Scientist: The target is 2-amino-4-hydroxy-6-hydroxymethyldihydropteridine diphosphokinase from an unclassified Pseudoclavibacter.

Target sequence: MNENSQPSASRAAVIALGSNLGDTGATLQAAVRDLGATAGITVERMSRIHETVAVSLDGPDPSRPRFANAVALISTTLEPLPLLHALQAIEQRHHRRRDVRWGDRTLDLDIVDIPGVRLQTAELTVPHVRAAERDFVLAPWAEIDPTATLSGTPIVELLARVRSEGQES

Starting nanobody, numbered sequentially along the chain: EVQLVESGGGVVQPGGSLRLSCAASGSEFSYNDMAWYRQAPGKQRELVALIYRSGGTDSADSVKGRFTISRVNAKDTVYLQMNSLRPEDTALYYCYMIENMFSSELEYWGQGTLVTVSS

Backbone model:
């Protein structure tokens, strides 16, 4: 180990958490504990849990179960693809089948952004393709990191844009 | 525009094998959960097998041990390997995709590929 070089020890990442099946609050809290228990990941902050309306092809769909959404700020020594695989392993531990509509999910973990990283591969796109378009990501993110930027734009400005545009639909 | 195109259906004798493919386009495939459904004449459409974006799978009890779902994200493709086929597996097989991005649940269906198991 190079004592003067820990290039991945302080890399920040923004993780979105979502759940609409079962006890969603307990699921998101367990997911954050699983993140913190993962080698190479430190959870720095977690937003409050926000409830949001599911969005279908025809727009917001209140007939479907509501989502619980949160954002976590982490520090990680993992490279982007290993980080994704770690998140997917956590998702797999929370998957169950119940007598519920197919498509409802126990847990999703998404990489929203890794500041300074741009990737576009078959497995991973960073920043997330929809990060700038969703208030249920931007609002909890702005709550815990109001000075953050996404691709050079303050996230509070992105949030304001999404909310004004969302009024039309 | 999202499209799902199934292939690989056909006529096969009992005990035979087929491999179905579904090529997806118009979305970021790695974010998507995928499944195969089937509908036999006069029956309701039923889930056959599913695969989460994370790689976890599940299948209907009637096909466990005989059918295997898999995906290759680099090819935007999901597969259904069907072994030890039986006449009751005769159905129109549909590819199904859920594009789950945060709170979005965008559902898509293919047009189906016919599997006929007959002696």
């Amino acid at each position: 180990m190079n004592e003067n070089s820990q290039p991945s020890a302080s890399r920040a990442a923004v993780i979105a958490l979502g759940s609409n099946l079962g006890d969603t609050g307990a699921t998101l809290q367990a997911a954050v504990r699983d993140l913190g228990a993962t080698a190479g990941i430190t959870v720095e902050r977690m937003s409050r849990i926000h409830e949001t309306v599911a969005v279908s092809l025809d727009g917001p769909d209140p007939s479907r179960p509501r989502f619980a959404n949160a954002v976590a700020l982490i520090s990680t020594t993992l490279e982007p693809l290993p980080l994704l695989h770690a998140l997917q392993a956590i998702e797999q531990r929370h998957h169950r089948r119940r007598d519920v509509r197919w498509g409802d999910r126990t847990l999703d973990l998404d990489i929203v952004d890794i500041p300074g990283v741009r990737l576009q591969t078959a497995e991973l796109t960073v920043p997330h393709v929809r990060a700038a378009e969703r208030d249920f990501v931007l609002a909890p993110w702005a709550e815990i990191d109001p000075t953050a930027t996404l691709s050079g734009t303050p996230i509070v400005e992105l949030l304001a844009r999404v909310r004004s545009e969302g009024q039309e639909s | 525009e999202v499209q799902l195109v199934e292939s690989g259906g056909g006529v096969v004798q009992p005990g035979g094998s087929l491999r179905l493919s579904c090529a997806a386009s118009g979305s970021e495939f790695s974010y998507n959960d995928m499944a195969w459904y089937r509908q036999a004449p006069g029956k309701q459409r039923e889930l056959v097998a599913l695969i989460y974006r994370s790689g976890g799978t599940d299948s209907a009890d009637s096909v466990k041990g005989r059918f295997t779902i898999s995906r290759v994200n680099a090819k935007d493709t999901v597969y259904l390997q069907m072994n030890s086929l039986r006449p009751e597996d005769t159905a129109l097989y549909y590819c199904y995709m859920i594009e789950n991005m945060f709170s979005s649940e965008l559902e898509y269906w293919g047009q189906g590929t016919l599997v006929t198991v007959s002696s």

Colleague: None of these binders has been made or tested, so every structure and binding effect is a prediction.

Scientist: What does F102L do, in the binder's CDR3?

Colleague: It is predicted to be neutral, so Phe102 stays. The ring lies among the target's Ala16, Asp110, Val112, His128, Arg130, Arg134, Phe136 and Val137. Leucine keeps most of these neighbours but loses Ala16, Val112 and a backbone hydrogen bond to Arg105. A smaller hydrophobic side chain apparently fills enough of the pocket.

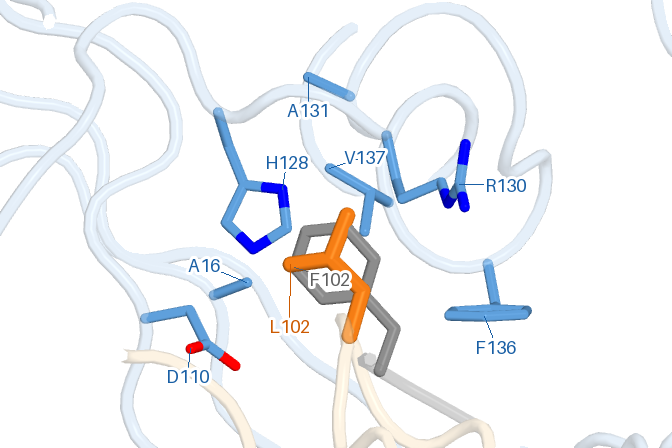
F102L near target Ala16, His128 and Phe136, with the old side chain gray, the new one orange and target residues blue. Only one of the repeated predictions is pictured each time, with dashes for its possible hydrogen bonds; only those that persist from model to model count as bonds in the text.

Scientist: And G56V, in CDR2?

Colleague: The modelled interface improves, making this the best design so far. Glycine only grazes the target's Gln92, whereas valine rests against it, probably adding buried surface along that helix. Elsewhere, binder Glu28 gains a hydrogen bond to target Thr125.

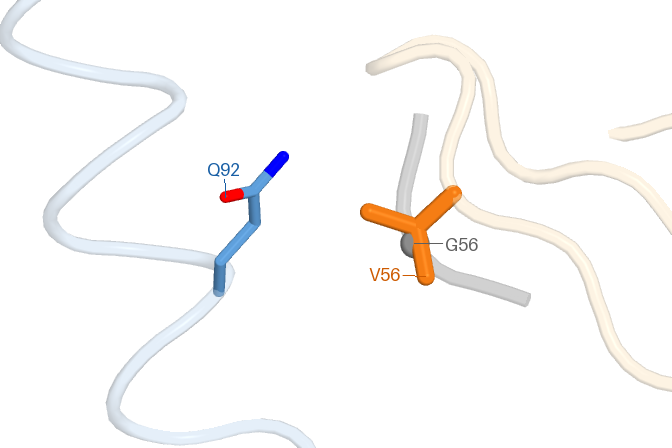
G56V beside target Gln92.

Scientist: With Val56 in place, what about S54P nearby?

Colleague: It is predicted to impair binding severely, though the mutant has no reliable placement on the target, so its contacts are unknown. Serine sits against the target's Gln88 and Gln92 and hydrogen-bonds to the latter. Proline lacks the hydroxyl and constrains the backbone, either of which could matter.

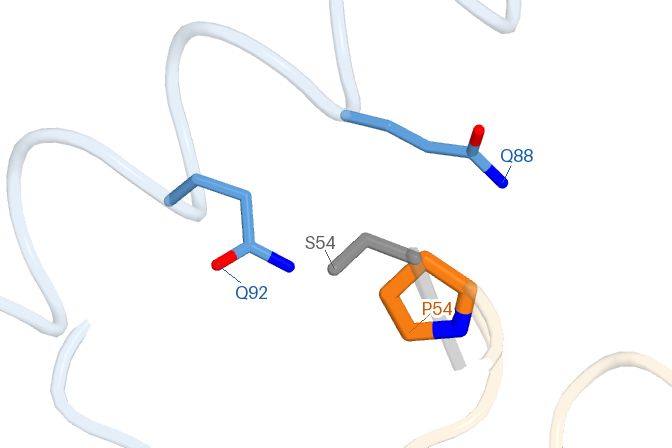
S54P with target Gln88 and Gln92.

Scientist: How does Y52I fare in the same loop?

Colleague: The modelled interface deteriorates sharply. Tyrosine leans on the target's His95, which the shorter isoleucine hardly reaches. The binder's Asp33 also loses its salt bridge to target Arg105. The ring's length and flat face may be what hold this patch together.

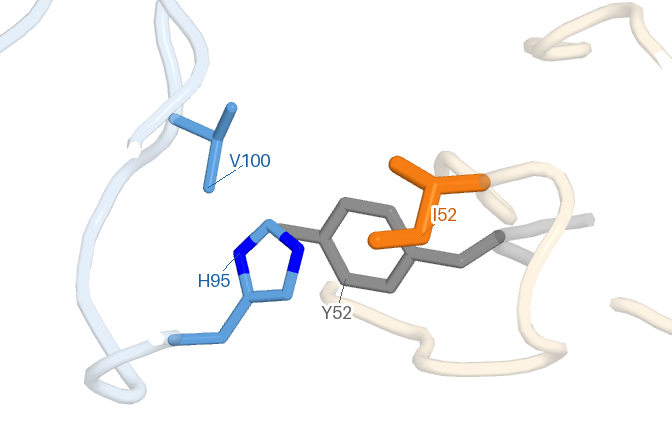
Y52I with target His95 and Val100.

Scientist: What happens with E105F/E107D in CDR3?

Colleague: The pair is predicted to be strongly deleterious. Binder Glu105 forms a salt bridge with target Arg64 and hydrogen bonds with Asn20 and the Val55 backbone. Phenylalanine touches Arg64 and Phe67 but makes none of those bonds, while the binder's Asp107 picks up a salt bridge to Arg64. I suspect the lost polar network, although the swaps aren't separated.

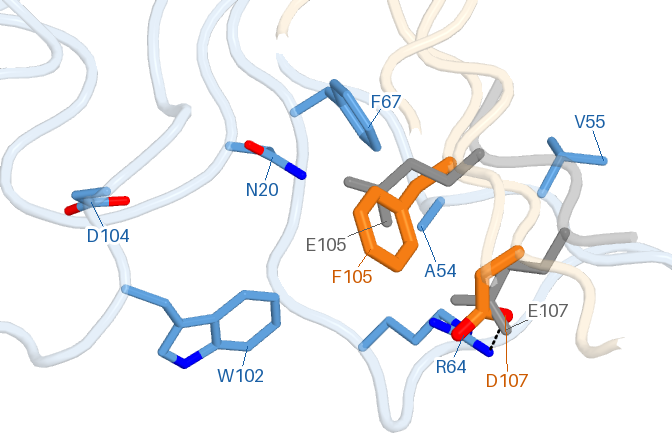
E105F/E107D with target Asn20, Val55, Arg64 and Phe67.

Scientist: Back in CDR2, what does S54D give?

Colleague: It is predicted to destabilize the complex greatly. Aspartate still hydrogen-bonds to target Gln92, but loses serine's snug fit against Gln88 and Gln92, and binder Tyr52 leaves target His95. The hydrogen bond alone seems insufficient. Taken with proline, this suggests a need for a small, uncharged residue that leaves the backbone unconstrained.

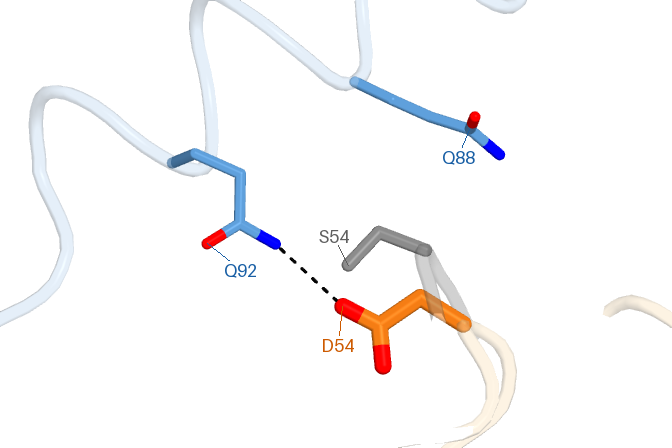
S54D beside target Gln88 and Gln92.

Scientist: And I98Q/F102P in CDR3?

Colleague: Together they are predicted to impair binding. Glutamine gains a hydrogen bond to the backbone of target Gly103, which isoleucine only brushes. Proline contacts the target's Ala16, Leu17, Gly18 and Phe136, but gives up much of the phenylalanine pocket, including His128, Arg130 and Val137. That loss could outweigh the new bond, but neither swap appears alone.

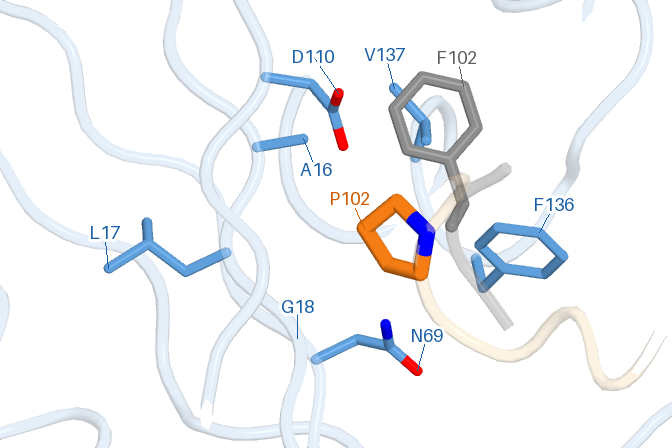
F102P among target Ala16, Leu17, Gly18 and Phe136.

Scientist: What about N100E/E105A in that loop?

Colleague: This mutant is predicted to be deleterious. Where asparagine simply touches target Arg105, glutamate forms a salt bridge, but it also approaches the negatively charged Asp108. Alanine keeps the backbone bond to target Val55 and loses the links to Asn20, Arg64 and Phe67. Charge repulsion, the missing contacts or both could be responsible.

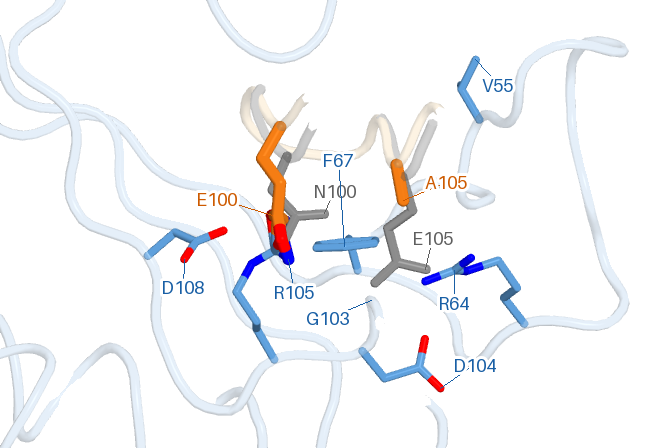
N100E/E105A with target Val55, Arg64, Arg105 and Asp108.

Scientist: Suppose we take E28L/N100R, spanning CDR1 and CDR3?

Colleague: That is predicted to stabilize the complex, and it becomes the best design so far. Leucine keeps contact with target Val129 but drops glutamate's hydrogen bond to Thr125. Arginine reaches the target's Phe67 and Asp108 and hydrogen-bonds to the Arg105 backbone, despite the like charge there. Binder Ser30 also gains bonds to the backbone of target Ala122 and Glu123. A positive charge near Asp108 plausibly helps, but the credit belongs to the pair.

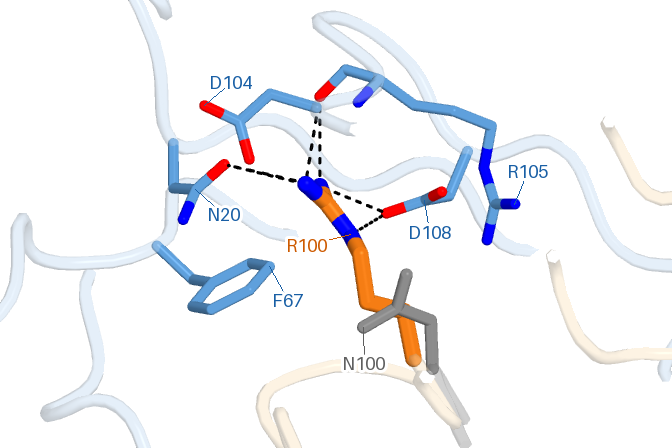
N100R with target Phe67, Arg105 and Asp108.

Scientist: Building on that, how does E99D/S103I do in CDR3?

Colleague: The modelled interface deteriorates badly. Aspartate preserves glutamate's salt bridge to target Arg130. Serine, however, hydrogen-bonds to the target's Thr52, Asn69 and Val55, while isoleucine sits elsewhere, against Gly18, Ser19, Asn20, Phe67 and Asp108. Binder Glu105 loses its backbone bond to Val55 as well. The branched side chain may displace the loop, though the shorter acid could contribute.

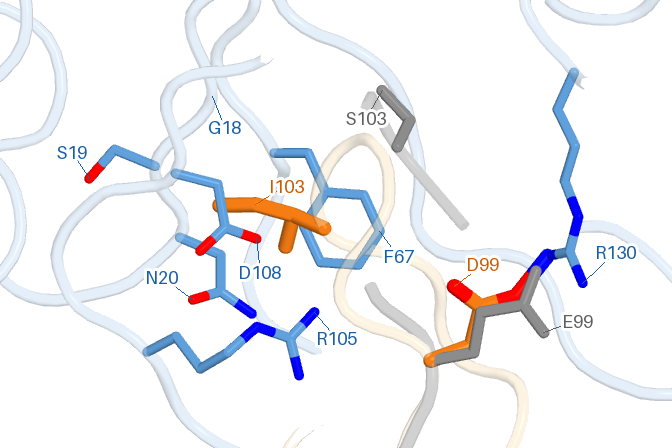
E99D/S103I, with the old binder laid onto the new pose, near target Asn20, Phe67, Asp108 and Arg130.

Scientist: What does D58A do in CDR2?

Colleague: It is predicted to impair binding greatly. Aspartate lies against target Trp102, whereas alanine makes only glancing contact with Asp99 and Val100. Binder Tyr37 and Tyr96 engage the tryptophan instead, and the salt bridge from binder Asp33 to target Arg105 disappears. Aspartate may help position that whole target loop.

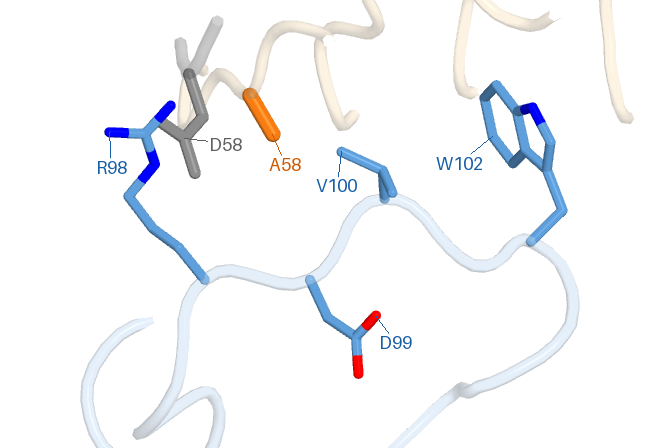
D58A with target Asp99, Val100 and Trp102.

Scientist: And S103G, in CDR3?

Colleague: This swap is predicted to improve binding, giving a new best design so far. Glycine gives up serine's bond to target Thr52 and its contacts with Phe67 and Phe136, but its backbone bonds to Val55 and Asn69. Binder Phe102 now meets target Val112, and binder Ser104 settles against Val55. Removing the side chain may let the loop seat more comfortably.

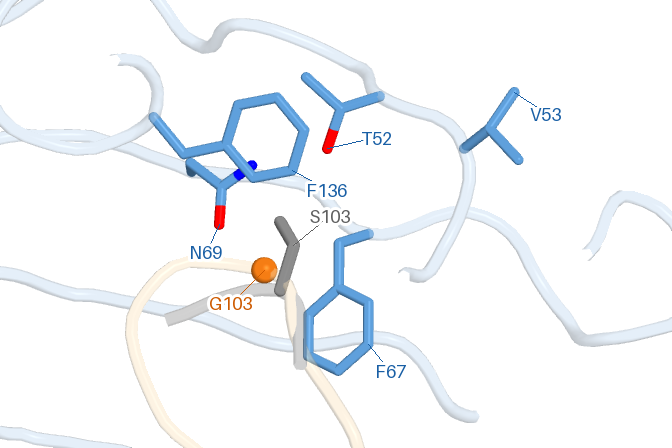
S103G near target Thr52, Phe67, Asn69 and Phe136.

Scientist: From that glycine, where does G103R lead?

Colleague: It is predicted to destabilize the complex. Arginine keeps the backbone bond to target Val55, touches Thr52, Phe67 and Phe136, and forms a salt bridge with Glu168. Yet the Asn69 bond goes, as do the contacts just gained by binder Phe102 and Ser104. The additions seem to come at the expense of the loop's fit.

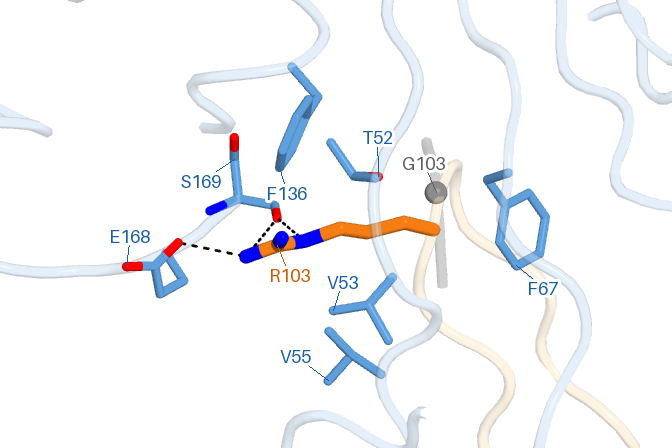
G103R with target Thr52, Val55, Phe136 and Glu168.

Scientist: How about M101L, also in CDR3?

Colleague: The predicted effect is neutral, so methionine stays. Both side chains rest against the target's His128 and Arg130. Leucine adds contact with Asp110 and a backbone hydrogen bond to Arg134, while binder Gly103 loses its bond to target Asn69. These changes may roughly cancel.

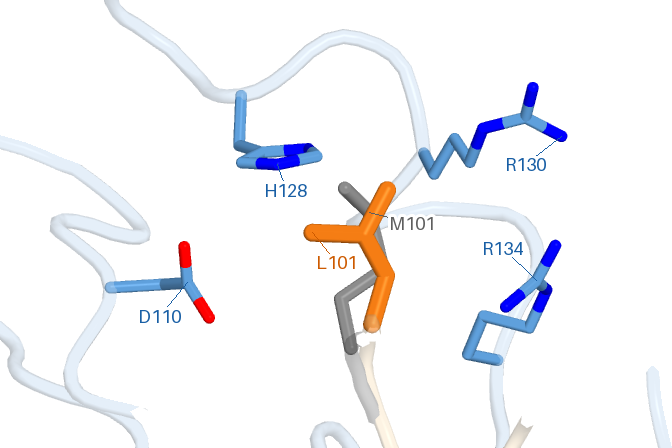
M101L among target Asp110, His128, Arg130 and Arg134.

Scientist: What comes of F102R/G103R?

Colleague: The combination is predicted to be highly deleterious. Binder Arg102 abandons the phenylalanine contacts with target Ala16, Val112 and Val137, touching Phe136 and sitting near the positive Arg134. Binder Arg103 forms salt bridges with target Asp135 and Glu168, but loses the backbone bonds to Val55 and Asn69. G103R alone costs less, which suggests that a positive charge suits position 102 poorly.

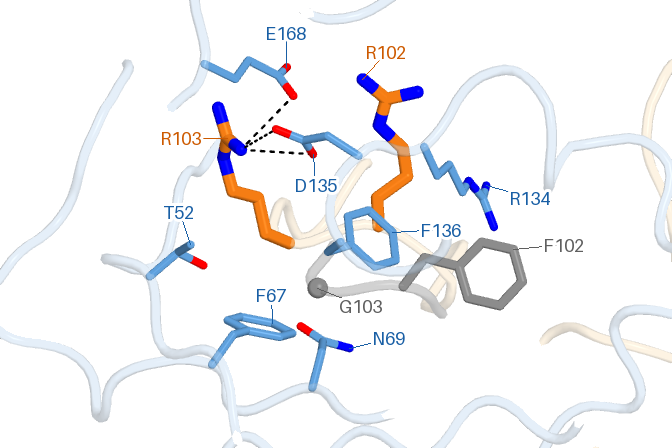
F102R/G103R with target Arg134, Asp135, Phe136 and Glu168.

Scientist: And S30N/Y52T, across CDR1 and CDR2?

Colleague: They are predicted to destabilize the complex severely. Asparagine keeps serine's bond to the target's Ala122 backbone but loses its hold on Glu123. Threonine has no lasting contact, whereas tyrosine meets target His95 and Arg105, and binder Ser54 lets go of target Gln92. This echoes Y52I and again hints that the ring matters, though S30N may share the cost.

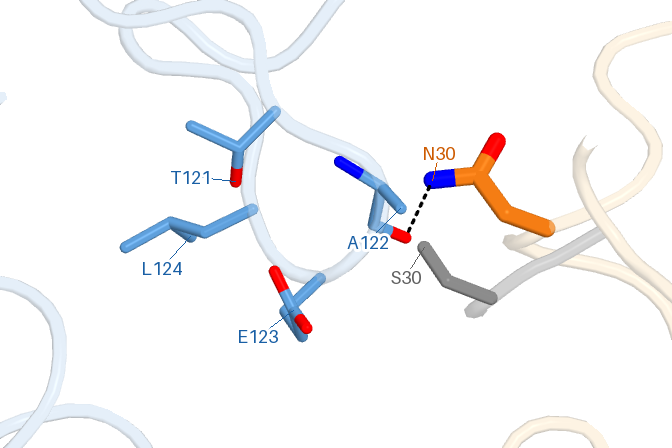
S30N beside target Ala122 and Glu123.

Scientist: What does G103A do in CDR3?

Colleague: It is predicted to impair binding. Alanine keeps the backbone bond to target Val55 and touches Phe67 and Phe136, but loses the Asn69 bond. As with arginine, binder Phe102 loses target Val112 and binder Ser104 loses Val55. Even a methyl group seems to disturb the fit, although glycine's backbone freedom could also explain the preference.

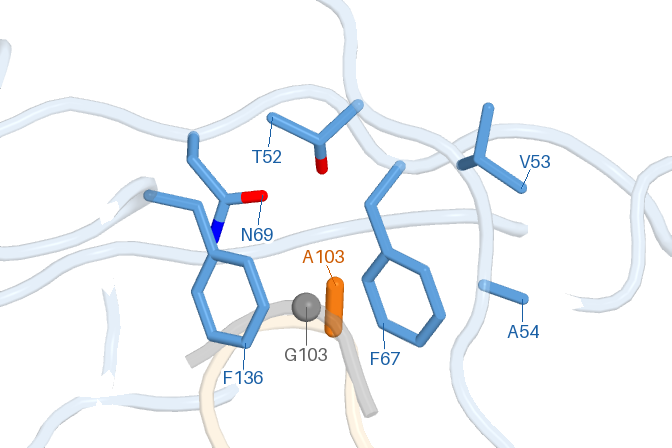
G103A near target Phe67, Asn69 and Phe136.

Scientist: Which design is best overall?

Colleague: The one carrying E28L/G56V/N100R/S103G. It is predicted to bind much better than the starting nanobody, and its interface is modelled with confidence.

Final sequence: EVQLVESGGGVVQPGGSLRLSCAASGSLFSYNDMAWYRQAPGKQRELVALIYRSGVTDSADSVKGRFTISRVNAKDTVYLQMNSLRPEDTALYYCYMIERMFGSELEYWGQGTLVTVSS

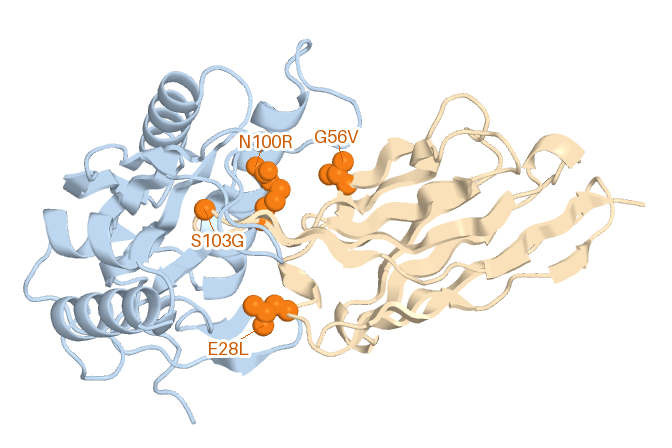
The final complex, with the target pale blue, the binder pale orange and side chains that differ from the start as orange spheres.

Scientist: So what does this target want from a binder?

Colleague: In CDR3, the predictions favor hydrophobic side chains at 101 and 102, against target His128 and Arg130, with leucine an acceptable substitute at either. They favor glycine at 103, bonding through its backbone to target Val55 and Asn69. Glutamate at 105 facing target Arg64, arginine at 100 facing Asp108 and leucine at 28 beside Val129 also look suitable, though that evidence comes from paired swaps.

In CDR2, they favor tyrosine at 52 against target His95, serine at 54 and valine at 56 against Gln92, and aspartate at 58 against Trp102.

They argue against shortening the side chains at 52 or 58, placing proline or aspartate at 54, putting arginine and possibly proline at 102, or adding bulk at 103. A new salt bridge or hydrogen bond does not appear to compensate for unsettling these loops.